# Tuning an antibody Fv against a bacterial DUF2958 protein

The starting design is an antibody Fv that engages a bacterial DUF2958 domain-containing protein with both its heavy chain (HC) and its light chain (LC).

Starting design: VH: QVHLVQSGSELKKPGASVKVSCKASGYTFNIYTIKWVRQAPGQGLEWMGWISIELGASAYAQGFTGRFVFSLDTSVDTAFLEISSLKTEDTGIYYCATKVVEPSEEDENVLKYSEVWGRGTLVTVSS VL: QSVLTQPPSASGTPGQSVNISCSGSSSNIGSNLVYWYQQLPGTAPKLLIYRNDKRASGVPDRFSGSKSDTSASLAISGLRSEDEADYYCATKDDSTSDFLFGGGTKLTVL

Target: MMARYKERGYKMNLMTQELLAKFSKVGRQGNNPDPLVIAKFFNPCGRQTWLATEYDPQERMFFGYVSLFNTEHENEFGYFSLEDLLVLRIKPFGLAIERDLYFDPAPLSVVKKRETIY

All structures and binding effects here are predictions, and none comes from a measurement. Residues are numbered sequentially along each chain, not by an antibody scheme.

The HC surrounds a target loop: HC W50 lies against target P57 and Q58, while HC K35 forms a salt bridge with target E59. Next door, HC E54 pairs with target R60, and HC L111 rests on a target helix at E83 and V87. The LC reaches target R28, Y79 and D84. Each variant is compared with the best design so far, called the parent sequence.

## HC T28S and HC Y32R

Problem: What is the expected affinity change for HC T28S with HC Y32R?

Solution: A large decrease. In the parent's CDR-H1, HC T28 hydrogen-bonds to the backbone of target M1, and HC Y32 leans on target A3 and R60. The variant has no reliable pose, but arginine would plausibly repel target R60.

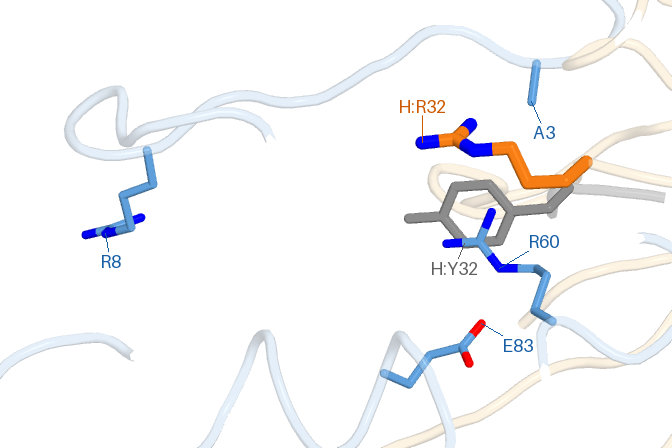
HC Y32R, with the old side chain gray, the new one orange, and target A3, R8, R60 and E83 blue. These views use one predicted model apiece and draw its polar contacts as dashes; the text follows the consensus of the predictions, so the two can differ.

## HC K99Y and HC Y113S

Problem: Imagine the parent with only HC K99Y and HC Y113S changed. How would its affinity compare?

Solution: It is predicted to be much lower. In CDR-H3, HC K99 bonds to the backbone of target E59 and pairs with target E83, while HC Y113 hydrogen-bonds to target S81. The variant cannot be placed confidently, perhaps because tyrosine lacks the charge and serine the reach.

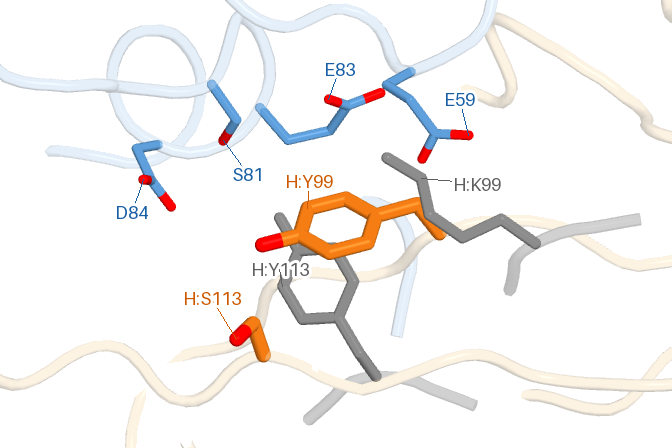
HC K99Y and HC Y113S with target E59, S81, E83 and D84.

## LC Y35F and LC F99Y

Problem: What do LC Y35F and LC F99Y do to binding?

Solution: They impair predicted binding. LC residue 35 only grazes target E59 with either ring. LC F99 hardly reaches target Q58, whereas tyrosine hydrogen-bonds to target D56 and lies against D56, Q58 and E59. HC V101 also gains contact with target E83. These added contacts do not explain the decline.

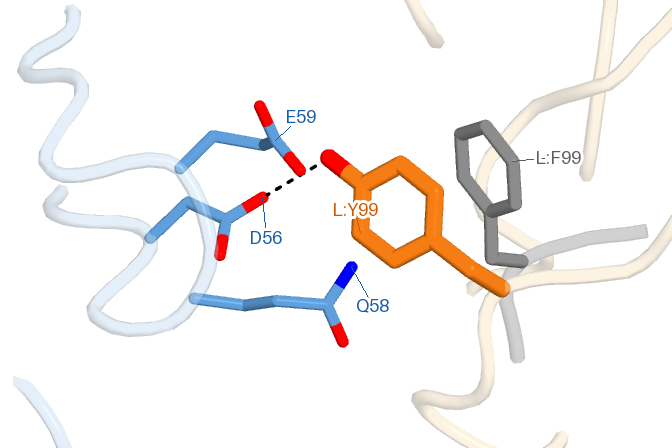
LC F99Y with target D56, Q58 and E59.

## HC W50N and HC E54F

Problem: What affinity change is expected from HC W50N with HC E54F?

Solution: A steep drop. In CDR-H2, HC W50 covers target P57 and Q58 and hydrogen-bonds to the latter, while HC E54 pairs with target R60. Giving up both a broad ring and a salt bridge may be why no convincing pose emerges.

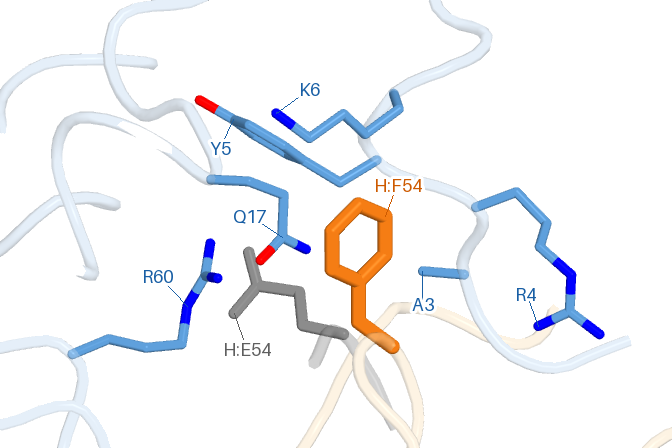
HC E54F, overlaid on the parent's pose, with target residues including Y5, Q17 and R60.

## HC L111N and LC K92Q

Problem: Suppose only HC L111N and LC K92Q are introduced. How does affinity compare?

Solution: Modelled affinity is far lower. LC K92 sits near the like-charged target R28, so neutralizing it could ease repulsion. However, polar asparagine may poorly replace HC L111 against target E83 and V87. With no dependable pose, the cause stays uncertain.

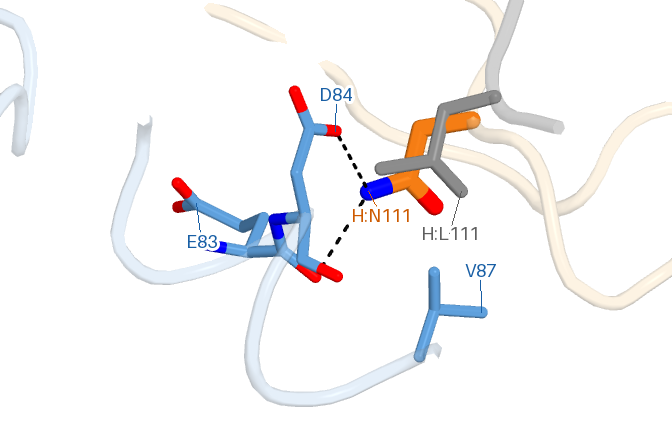
HC L111N with target E83, D84 and V87.

## LC S31T and LC Y35D

Problem: How do LC S31T and LC Y35D affect binding?

Solution: They sharply weaken predicted binding. LC S31 hydrogen-bonds through its backbone to target R28 and Y79, and LC Y35 skims target E59. The variant's placement is unresolved. Branched threonine might disturb CDR-L1, or aspartate might repel target E59.

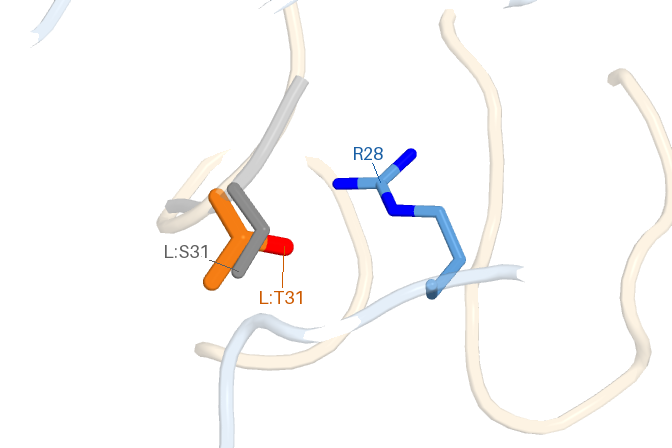
LC S31T, overlaid on the parent's pose, with target R28.

## HC Y32H and HC L111K

Problem: What is the expected affinity change for HC Y32H with HC L111K?

Solution: A large decrease. Histidine shrinks the ring that meets target A3 and R60, and lysine puts a charge where leucine meets target E83 and V87. No trustworthy pose results, suggesting that any attraction to target E83 cannot make up for disrupted packing.

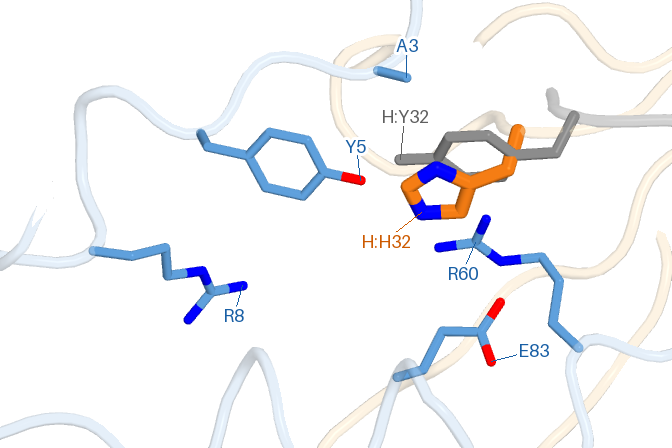
HC Y32H with target A3, Y5, R8, R60 and E83.

## HC Y32K and LC D94N

Problem: Picture the parent carrying HC Y32K and LC D94N. How would its affinity compare?

Solution: It is computed to be much lower. Lysine replaces the ring beside target R60 with a like charge, and asparagine removes the CDR-L3 charge that pairs with target R28. Either could explain why the variant finds no clear pose.

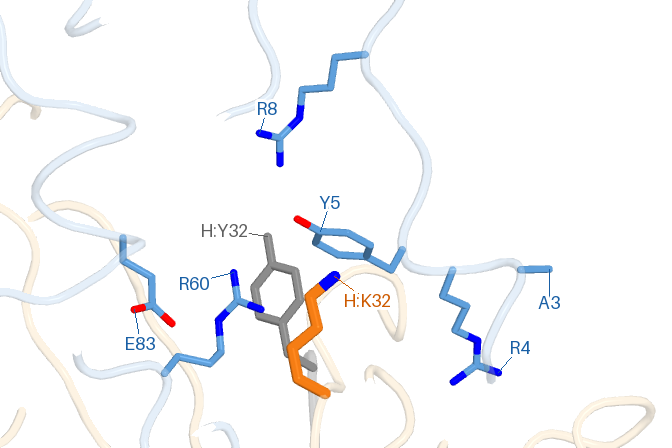
HC Y32K with target residues including A3, R4, R8 and R60.

## HC I31W and LC S31D

Problem: What do HC I31W and LC S31D do to binding?

Solution: They greatly impair modelled binding. HC I31 only brushes target M2 and A3, and tryptophan may not fit there. Aspartate might attract target R28, but could also unsettle the backbone bonds of LC S31. There is no reliable pose to check either idea against.

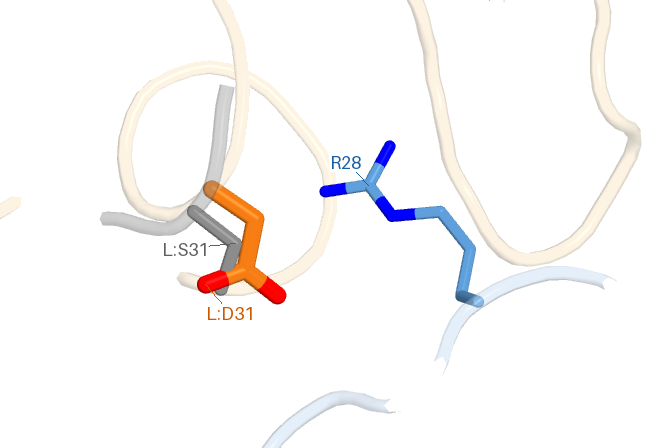
LC S31D with target R28.

## HC L55F and HC K99R

Problem: What affinity change is expected from HC L55F with HC K99R?

Solution: An increase. HC L55 touches target L20, while the larger phenylalanine spreads across target M15, T16, Q17 and L20 and adds a backbone hydrogen bond to Q17. HC R99 keeps lysine's links to the target E59 backbone and to E83, and now also nestles against E59 and forms a salt bridge with it. Its broad charged group seems suited to these two acids.

Elsewhere, HC V101 meets target E83, LC Y35 hydrogen-bonds to target E59, and LC F99 settles against target Q58. Neither mutation can be credited alone, and both enter the parent sequence.

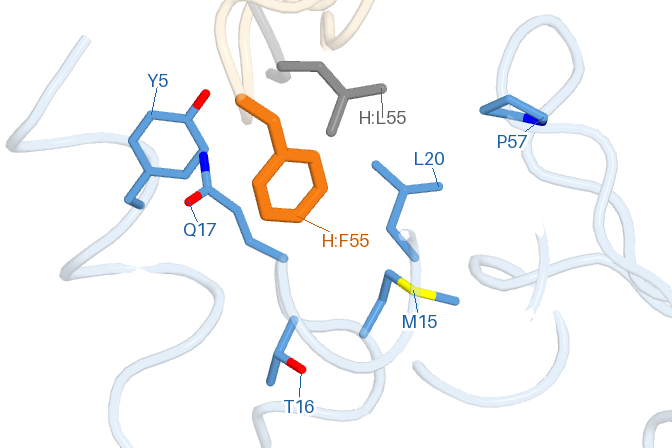
HC L55F with target residues including M15, T16, Q17 and L20.

## HC Y32F and HC E54H

Problem: Imagine adding HC Y32F and HC E54H to this new parent. How would affinity compare?

Solution: It is predicted to be far lower. HC Y32 and HC E54 both engage target R60. Phenylalanine keeps the ring but loses the hydroxyl, and histidine removes the negative charge. The pose becomes uncertain, plausibly for want of the salt bridge, though the hydroxyl may matter too.

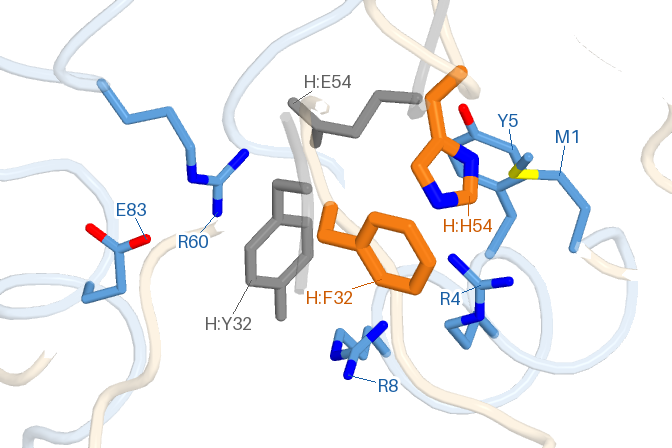
HC E54H and HC Y32F, overlaid on the parent's pose, with target residues including Y5, R8 and R60.

## HC T33Y and HC Y113F

Problem: How do HC T33Y and HC Y113F affect binding?

Solution: They weaken predicted binding. HC T33 scarcely reaches target P57 and Q58, while tyrosine rests against Q58. HC F113 loses the hydrogen bond to target S81 and holds no steady contact. HC L111 gains contact with target D84 and LC Y35 with target E59, but HC F29 leaves target R4. The missing hydroxyl may outweigh the new packing.

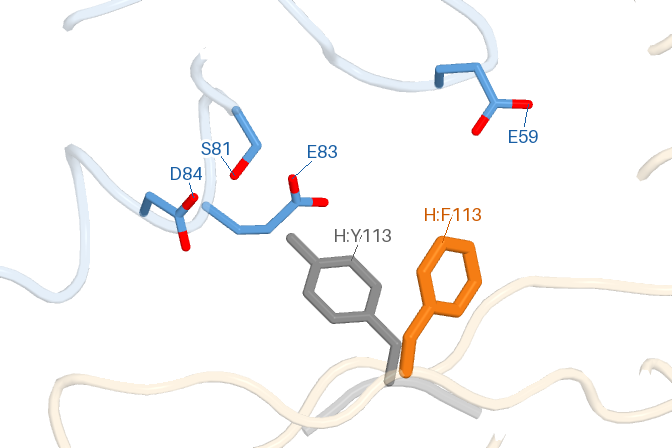
HC Y113F with target E59, S81, E83 and D84.

## HC L111F and LC S31N

Problem: What is the expected affinity change for HC L111F with LC S31N?

Solution: A decrease. HC F111 meets target E83 and V87 just as leucine does, so its bulk brings no new partner. LC N31 keeps the backbone bond to target R28 but drops the one to Y79, and HC F55 loses its bond to target Q17. Those losses may account for the result.

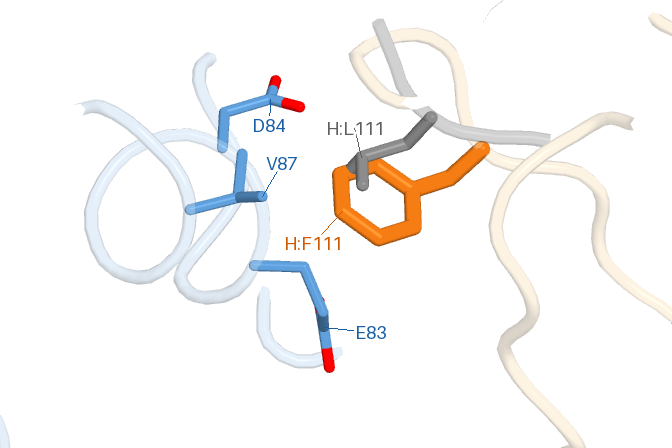
HC L111F with target E83, D84 and V87.

## HC E54V and HC V101E

Problem: Suppose a variant differs from the parent only by HC E54V and HC V101E. How does its affinity compare?

Solution: Computed affinity is much lower. Valine cannot form the salt bridge to target R60, and glutamate puts a negative charge where HC V101 touches target E83. No credible pose emerges, consistent with lost attraction and added repulsion.

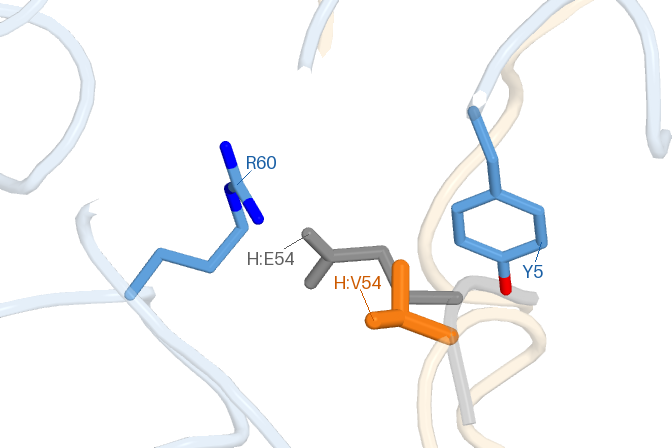
HC E54V, overlaid on the parent's pose, with target Y5 and R60.

## HC T33V and LC F99Y

Problem: What do HC T33V and LC F99Y do to binding?

Solution: They enhance predicted binding. Valine swaps threonine's hydroxyl for a methyl group, and HC residue 33 goes from skimming target P57 and Q58 to resting on R60. LC Y99 keeps the contact with target Q58, extends to D56 and E59, and hydrogen-bonds to D56. HC K35 also gains contact with target Q58.

There are apparent costs. HC E115 approaches the like-charged target E59, HC F29 leaves target R4, HC W47 leaves target Q58, and HC F55 loses its bond to target Q17.

LC F99Y makes the same contacts in the earlier variant with LC Y35F, which fares worse, so the partner mutation or the changed parent probably matters. HC T33V and LC F99Y are both carried forward.

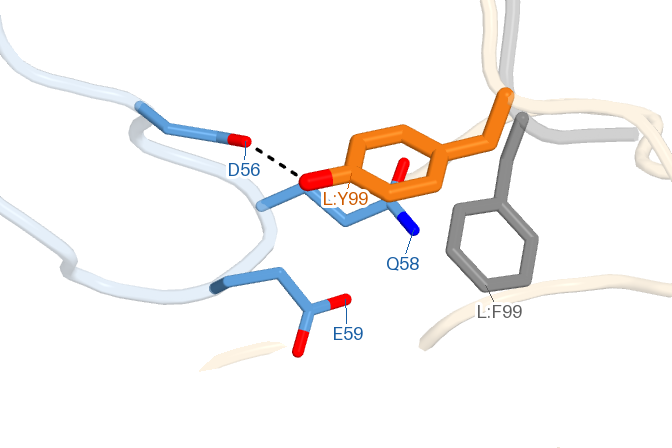
LC F99Y with target D56, Q58 and E59.

## What this target wants from a binder

The best design combines HC T33V, HC L55F, HC K99R and LC F99Y. Its predicted binding is far better than the starting design's, with moderate confidence in the modelled interface.

Final design: VH: QVHLVQSGSELKKPGASVKVSCKASGYTFNIYVIKWVRQAPGQGLEWMGWISIEFGASAYAQGFTGRFVFSLDTSVDTAFLEISSLKTEDTGIYYCATRVVEPSEEDENVLKYSEVWGRGTLVTVSS VL: QSVLTQPPSASGTPGQSVNISCSGSSSNIGSNLVYWYQQLPGTAPKLLIYRNDKRASGVPDRFSGSKSDTSASLAISGLRSEDEADYYCATKDDSTSDYLFGGGTKLTVL

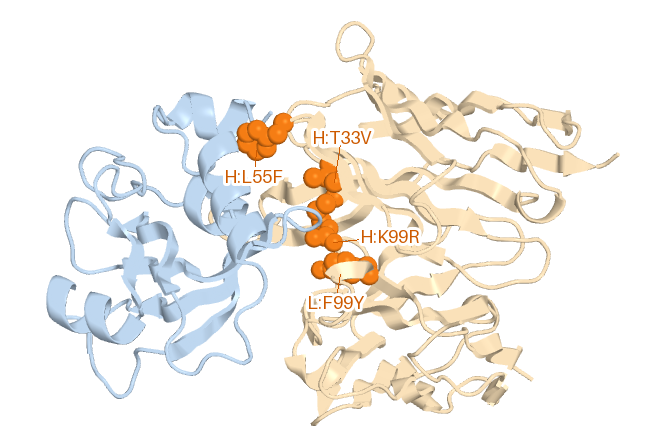
The final complex, with the target pale blue, the binder pale orange and the mutated side chains as orange spheres.

The predictions favor a binder that surrounds target D56 through R60 with rings and complementary charges. HC W50 covers target P57 and Q58, and LC Y99 offers a hydroxyl to target D56. Positive HC K35 and HC R99 pair with target E59, while acidic HC E54, aromatic HC Y32 and small, nonpolar HC V33 meet target R60.

Around that core, they favor an aromatic HC F55 across target M15 to L20, aliphatic HC V101 and HC L111 on the helix bearing target E83, and the HC Y113 hydroxyl near target S81 and D84. On the other chain, LC S31 bonds to target Y79, LC R51 pairs with target D84, and LC D94 with target R28.

They disfavor positive charge at HC 32, losing the acid at HC 54, polar side chains at HC 111, and new acids beside target E59 or E83. Because every variant changes two residues, each of these single-position preferences remains an inference.